The target was a bacterial polymerase nucleotidyl transferase domain-containing protein.

Target sequence: MAARAYLVVVEEYLEELERNNIPVQEAIIFGSYAKGSPKEESDIDIAIISGAFTGDRFEDRRRIVPLRRKIDSRLEPIPFRPEDFYKGGNLADEIKRTGKVIKGDLRT

Starting minibinder: SLTQAEKDRLEEELALDEKQELKDYLARYQRLYRANGGAQADLNRVRYYRDLLASQRRYIRRHRREAAIRAQGLDPNQ

The predicted pose of the binder on its target:
């Protein structure tokens, strides 16, 4: 029940990103919602992989976080360029290991 | 429409709100990190928000400097 509700929220958010010229190549839920154990303060953590991002997380986050306002304040998107996500790092590797792909294929 | 000074003030207010939100996220994951015995996933989030907060602080400093230059009638890009 709760899992379906957050998936609807995520799908709406991906559509909003597309409307704002951020094509979503891959979208991956991770964190407590992917594990099925969300708590009271849990955000809906979602990795957004898009070639439209600059690779500066500060700038890219400023572009996409405000778009959640009309959808759900629980959304916590983390932007990645495909190259940066593919090359890895502690956070990207966690997402690849534990995440649930909502859109696209995870390519490790 | 808004004057430049009004735009600069509103942008500063928004940037300060964003800084507070990042501080709240950082504190939340620091709390979880401690509560979960130092889990790597929590540490990944602590580092993510810590780095974003540092960037937000630098942005606010740059914005204030540029706004002050504009208030003198000058172009901060020169």
């Amino acid at each position: 029940m709760a899992a379906r509700a957050y998936l609807v929220v995520v799908e709406e958010y991906l559509e909003e990103l597309e409307r704002n010229n951020i094509p979503v190549q891959e979208a991956i839920i991770f964190g407590s919602y992917a594990k099925g154990s969300p708590k009271e303060e849990s955000d809906i953590d979602i990795a957004i992989i898009s070639g439209a991002f600059t690779g500066d997380r500060f700038e890219d986050r400023r572009r996409i976080v405000p778009l959640r306002r009309k959808i759900d304040s629980r959304l916590e998107p983390i932007p990645f360029r495909p190259e940066d996500f593919y090359k890895g790092g502690n956070l990207a590797d966690e997402i690849k290991r534990t995440g649930k792909v909502i859109k696209g294929d995870l390519r490790t | 429409s808004l004057t430049q000074a009004e735009k600069d003030r509103l942008e500063e207010e928004l940037a300060l709100d964003e800084k507070q939100e990042l501080k709240d996220y950082l504190a939340r994951y620091q709390r979880l990190y401690r509560a979960n015995g130092g889990a790597q996933a929590d540490l990944n989030r602590v580092r993510y928000y810590r780095d974003l907060l540092a960037s937000q602080r630098r942005y606010i400093r740059r914005h204030r400097r540029e706004a002050a230059i504009r208030a003198q009638g000058l172009d901060p890009n020169q």

All structures and effects of swaps described here came from computational prediction rather than measurement.

## Mutant 1: R28M+Y49H

In the starting binder, Arg28 on helix 1 formed a salt bridge with target Asp43, and Tyr49 on helix 2 hydrogen-bonded to and leaned on target Glu76. Swapping both was predicted to be very harmful. The mutant could not be docked reliably, perhaps because two acidic target residues lost their partners at once.

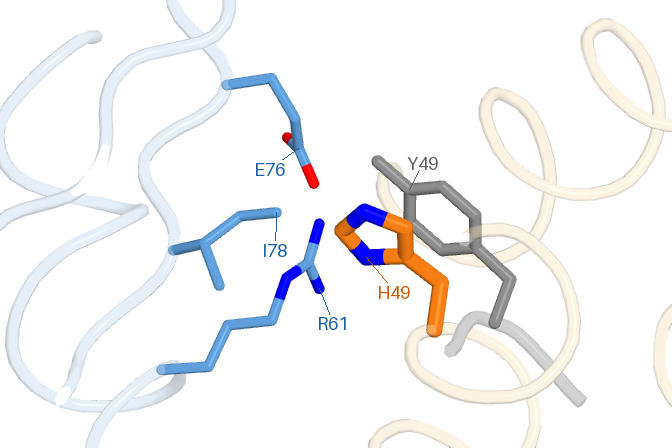
Y49H overlaid on the starting pose, with the old side chain gray, the new one orange, and target Arg61, Glu76 and Ile78 blue. The close-ups each come from a single predicted structure, whose polar contacts are dashed; the description keeps to bonds found in a majority of the models.

## Mutant 2: E18I

Binder Glu18, on helix 1, had no consistent target contact. Isoleucine there was predicted to be deleterious. It only grazed target Arg61, while binder Glu21 ended up near the like-charged target Glu76. The short, branched side chain probably offered too little packing to make up for removing an acid near target arginines.

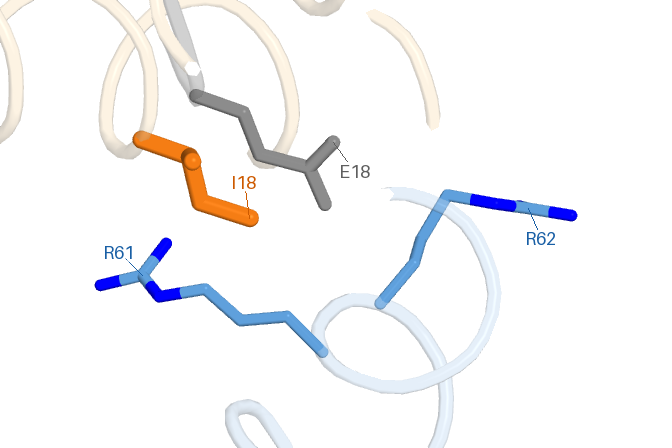
E18I beside target Arg61 and Arg62.

## Mutant 3: Y29S

Tyr29 on binder helix 1 only brushed target Asp43 and Asp45. Shrinking it to serine was predicted to be strongly deleterious, and no dependable binding mode emerged. Those light contacts did not explain so large an effect.

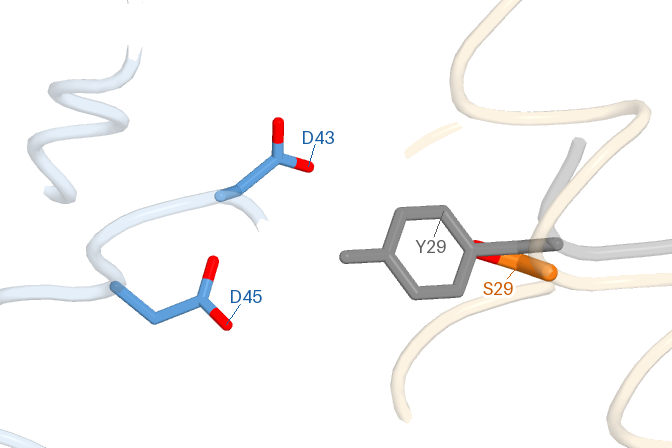
Y29S near target Asp43 and Asp45.

## Mutant 4: R45V

Arg45 on binder helix 2 lay against target Phe30 and paired with target Asp45. The swap to valine was predicted to be very harmful, leaving the binder's placement uncertain. Arginine can cover an aromatic ring while its charged tip meets a carboxylate, and valine probably did neither.

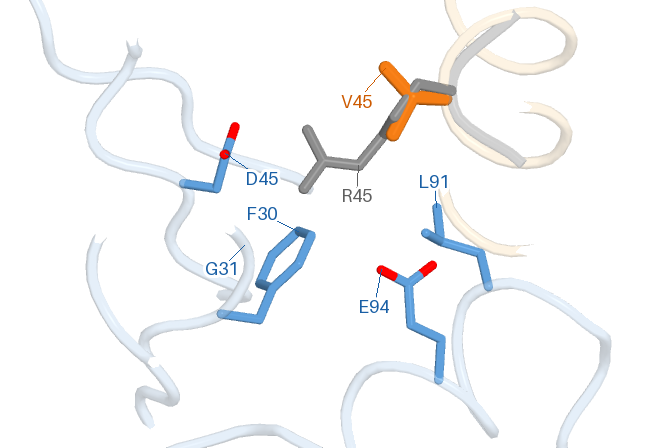
R45V overlaid on the starting pose, with target Phe30, Gly31, Asp45, Leu91 and Glu94.

## Mutant 5: S55M

Binder Ser55, on helix 2, sat against target Phe58. Methionine in its place was predicted to be highly deleterious. No convincing complex formed, possibly because there was little room for a longer side chain.

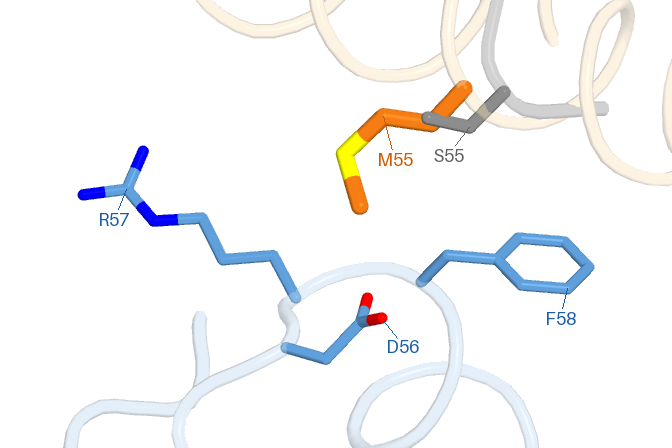
S55M with target Asp56, Arg57 and Phe58.

## Mutant 6: L52E

Leu52, midway along binder helix 2, nestled against target Phe58 and Arg61. Introducing glutamate was predicted to be severely harmful, and the docking became unreliable. Despite the nearby arginine, burying a charge beside an aromatic ring was probably costly.

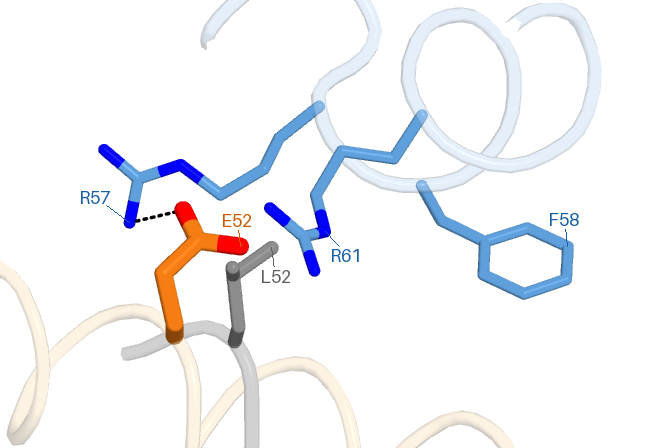
L52E among target Arg57, Phe58 and Arg61.

## Mutant 7: N44L

Asn44 on binder helix 2 touched target Asn90 and Leu91 and hydrogen-bonded to Glu94. Leucine was predicted to be beneficial, and this mutant became the current lead.

Leu44 rested against all three target residues without the hydrogen bond. Elsewhere, binder Glu18 and Leu22 reached target Phe58, and Glu18 also met target Arg62, while binder Tyr25 and Tyr49 lost packing against target Asp43 and Glu76, respectively. The gain may have reflected a shift of the whole binder as much as local hydrophobic contact.

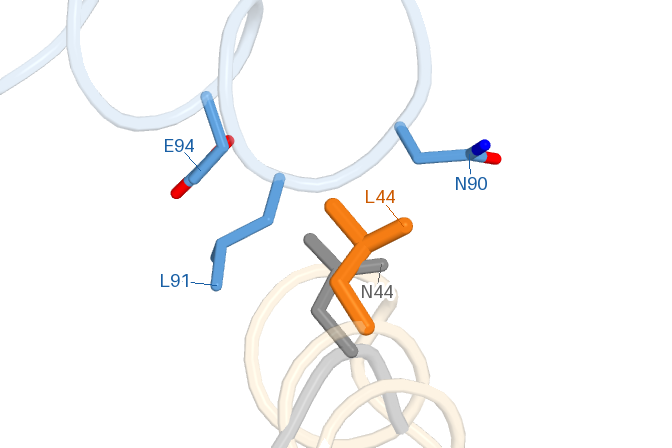
N44L against target Asn90, Leu91 and Glu94.

## Mutant 8: Y29G

In the current lead, binder Tyr29 hydrogen-bonded to target Asp43. Replacing it with glycine was predicted to be very harmful. Gly29 made no lasting contact, and binder Tyr25 lost its hydrogen bond and packing with target Glu76. Together with the serine result, this suggested that the ring supported Tyr25, one turn away. Glycine may also have loosened the helix.

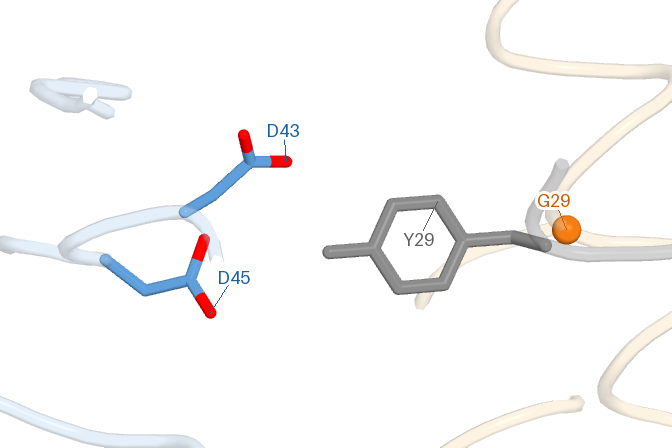
Y29G near target Asp43 and Asp45.

## Mutant 9: L44N+Q56A

Binder Leu44 contacted target Asn90, Leu91 and Glu94, and Gln56, farther along helix 2, touched target Phe58. Restoring Asn44 while introducing Ala56 was predicted to be helpful, making this the current lead.

Asn44 regained its hydrogen bond to target Glu94, and Ala56 still touched Phe58. Binder Ala15 now reached that ring too, while Glu18 traded packing on target Arg62 for contact with Val65 and a salt bridge to Arg61. Binder Tyr25 and Tyr29 each lost a hydrogen bond. Only Q56A now separated the lead from the start, so it accounted for the gain over that design, probably by letting Phe58 settle closer to both helices.

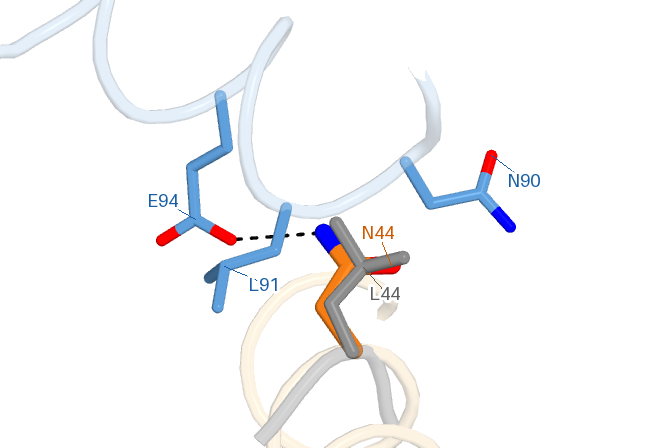
L44N beside target Asn90, Leu91 and Glu94.

## Mutant 10: E11S+R62A

Glu11 on binder helix 1 paired with target Arg62, and the binder's own Arg62, on helix 2, paired with target Asp56 and Glu59. Removing both charges was predicted to be harmful. Ser11 scarcely reached target Arg62, Ala62 had no stable partner, and binder Glu18 lost its bridge to target Arg61. Lost charge pairing was the likely cause, though neither swap was tested alone.

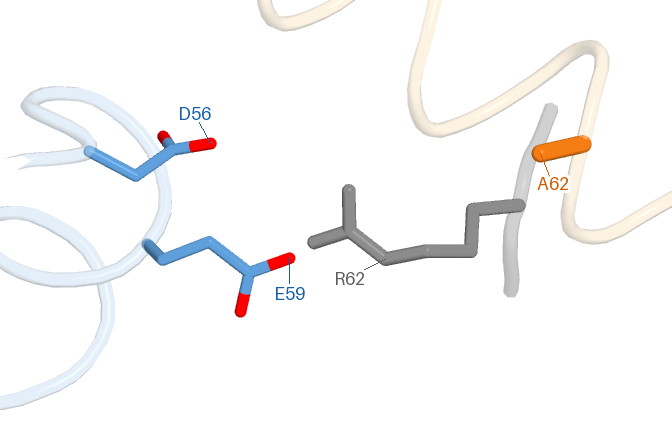
Binder R62A opposite target Asp56 and Glu59.

## Mutant 11: A41S

Ala41 on binder helix 2 made only glancing contact with target Glu94. Serine was predicted to be neutral and was not carried forward. Its contact was equally faint, as might be expected of a small residue at the rim.

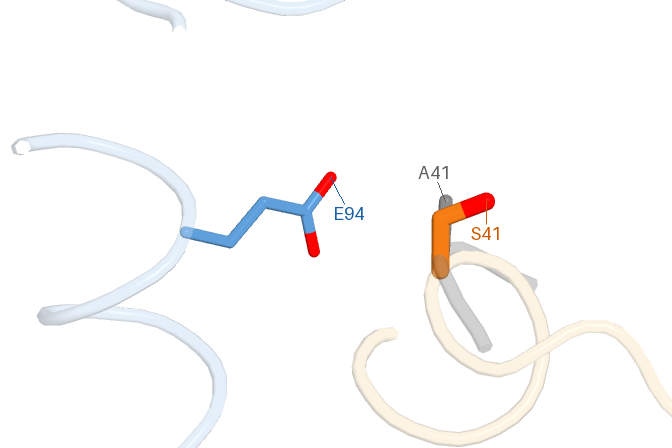
A41S next to target Glu94.

## Mutant 12: K19I+Y48K

Lys19 on binder helix 1 skimmed target Phe58, while Tyr48 on helix 2 lay against target Arg57, Ile78 and Leu91. The pair of swaps was predicted to be strongly deleterious, with no trustworthy docking. Putting a charge where a ring had covered hydrophobic residues was a plausible cause, but K19I could have contributed.

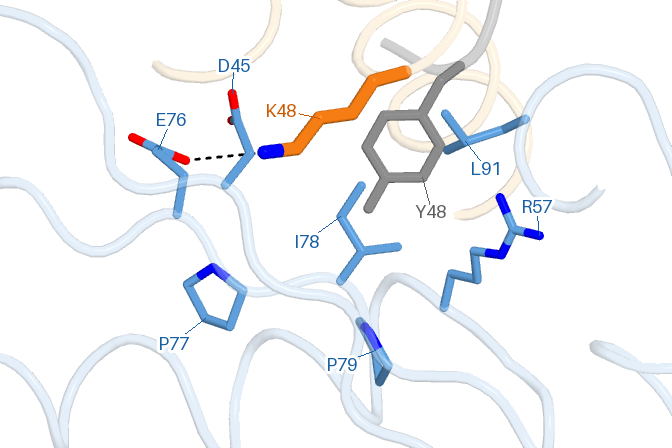
Y48K with target Asp45, Arg57, Glu76, Pro77, Ile78, Pro79 and Leu91.

## Mutant 13: R45E+R62M

Binder Arg45 engaged target Phe30 and Asp45, and binder Arg62 bridged to target Asp56 and Glu59. Changing both was predicted to be severely harmful. The binder had no well-defined placement, plausibly because one swap set an acid opposite an acid and the other removed further salt bridges.

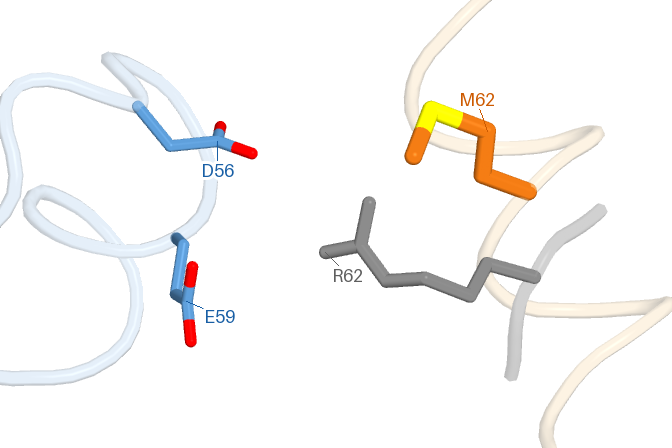
Binder R62M overlaid on the lead's pose, with target Asp56 and Glu59.

## Mutant 14: L52P+Y59Q

On binder helix 2, Leu52 touched target Arg57, Phe58 and Arg61, and Tyr59 touched target Phe58, Glu59 and Arg62. This mutant was predicted to be highly deleterious and gave no reliable complex. Proline may have disrupted the helix, and glutamine removed an aromatic neighbor of Phe58, but their effects could not be separated.

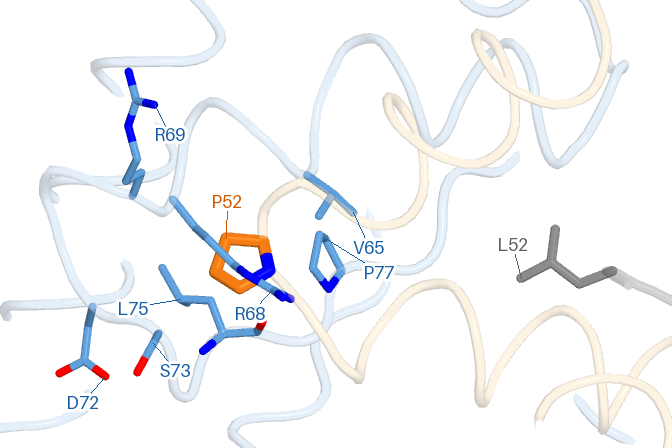
L52P overlaid on the lead's pose, with target Val65, Arg68, Arg69, Asp72, Ser73, Leu75 and Pro77.

## Mutant 15: L52Y

Here binder Leu52, seated among target Arg57, Phe58 and Arg61, became tyrosine. The swap was predicted to be very harmful. Tyr52 kept both arginine contacts but lost Phe58, and binder Glu18 lost its bridge to target Arg61 and its contact with Val65. Like the glutamate result, this suggested a site suited to a leucine-sized nonpolar group.

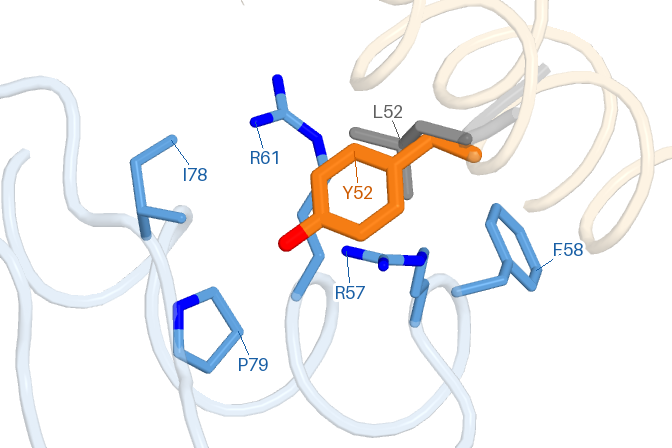
L52Y among target Arg57, Phe58, Arg61, Ile78 and Pro79.

## Mutant 16: N44S+R45N

Binder Asn44 contacted target Asn90 and Glu94, while Arg45 held target Phe30 and Asp45. Shortening both was predicted to be strongly deleterious. Ser44 hydrogen-bonded to the backbone of target Asn90, but Asn45 merely grazed Leu91, and binder Tyr49 lost its hydrogen bond to target Glu76. Although two swaps were involved, the result fit the need for arginine suggested by R45V.

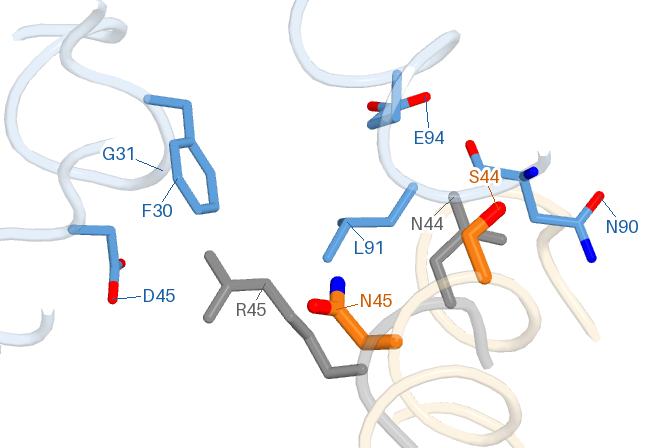
N44S+R45N with target Phe30, Gly31, Asp45, Asn90, Leu91 and Glu94.

## Mutant 17: R28H+A56V

Binder Arg28 paired with target Asp43, and Ala56 sat against target Phe58. Together the swaps were predicted to be very harmful. His28 found no regular partner. Val56 still touched Phe58, but binder Ala15 lost that ring and Glu18 lost its bridge to target Arg61. Either the missing charge or renewed crowding at position 56 could have been responsible.

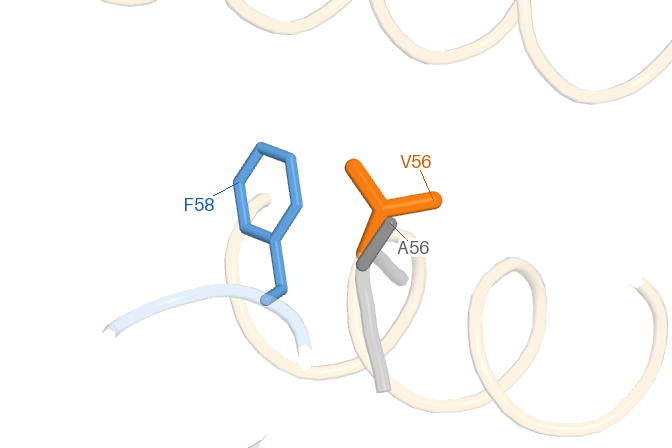
A56V against target Phe58.

## Mutant 18: E18W

In the current lead, binder Glu18 lay along target Phe58, Arg61 and Val65, with salt bridges to target Arg61 and Arg62. Tryptophan was predicted to be severely deleterious. It touched only target Phe58 and Arg62, and binder Ser55 lost a hydrogen bond to the Phe58 backbone. The rigid ring probably fit too poorly to repay the lost salt bridges.

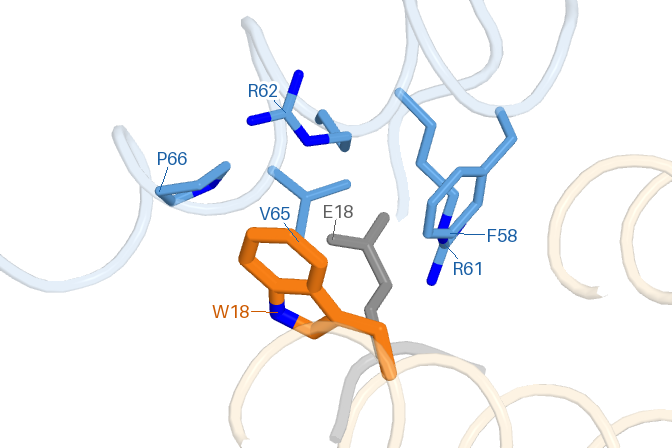
E18W with target Phe58, Arg61, Arg62, Val65 and Pro66.

## Mutant 19: E18M+L22I

Binder Glu18 bridged target Arg61 and Arg62, and Leu22, one turn along helix 1, touched target Phe58 and Arg61. The double swap was predicted to be beneficial and became the current lead.

Met18 spread across target Phe58, Arg61, Arg62, Val65 and Pro66, while Ile22 kept leucine's partners. Binder Leu14 and Asp51 gained packing against target Arg62 and Arg57, respectively, although binder Tyr59 left target Arg62 and binder Arg62 lost its bridge to Asp56. Flexible methionine may have followed this surface better than isoleucine or tryptophan, but L22I could have shared the credit.

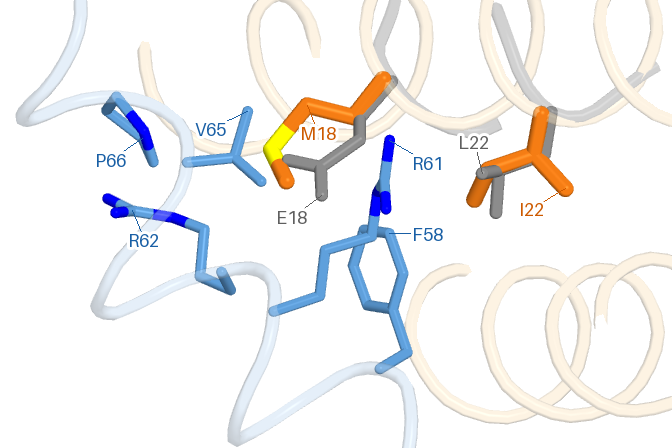
E18M+L22I with target Phe58, Arg61, Arg62, Val65 and Pro66.

## The resulting design and the target's preferences

The best design overall carried E18M+L22I+Q56A, a combination predicted to be highly beneficial relative to the start.

Final sequence: SLTQAEKDRLEEELALDMKQEIKDYLARYQRLYRANGGAQADLNRVRYYRDLLASARRYIRRHRREAAIRAQGLDPNQ

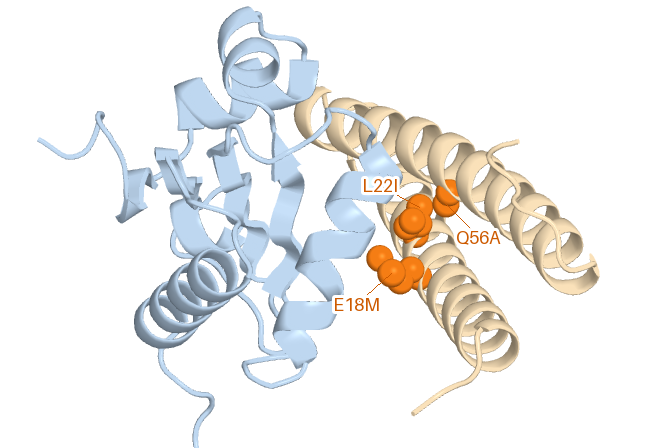
The final complex, with the target pale blue, the binder pale orange and the side chains of E18M+L22I+Q56A as orange spheres.

The predictions favored a close-fitting, largely nonpolar surround for target Phe58, built from binder Ala15, Met18, Ile22, Leu52, Ala56 and Tyr59. Size mattered: they preferred small residues at 55 and 56, leucine at 52 and, alongside Ile22, a flexible hydrophobic chain at 18. Nearby, binder Tyr48 covered target Ile78 and Leu91.

Around that core, they favored complementary polar groups: binder Arg45 at target Phe30 and Asp45, Arg28 at target Asp43, Tyr49 at target Glu76, Glu11 at target Arg62, and binder Arg62 at target Glu59. Of these, only Arg45 was changed on its own. Tyrosine was also preferred at binder position 29 despite its sparse contacts, whereas 41 accepted serine and 44 accepted asparagine or leucine.

The changes to avoid, by these predictions, were extra bulk around target Phe58, an acid or proline at binder position 52, a small residue at 29, and loss of the arginines facing the target's acidic side chains.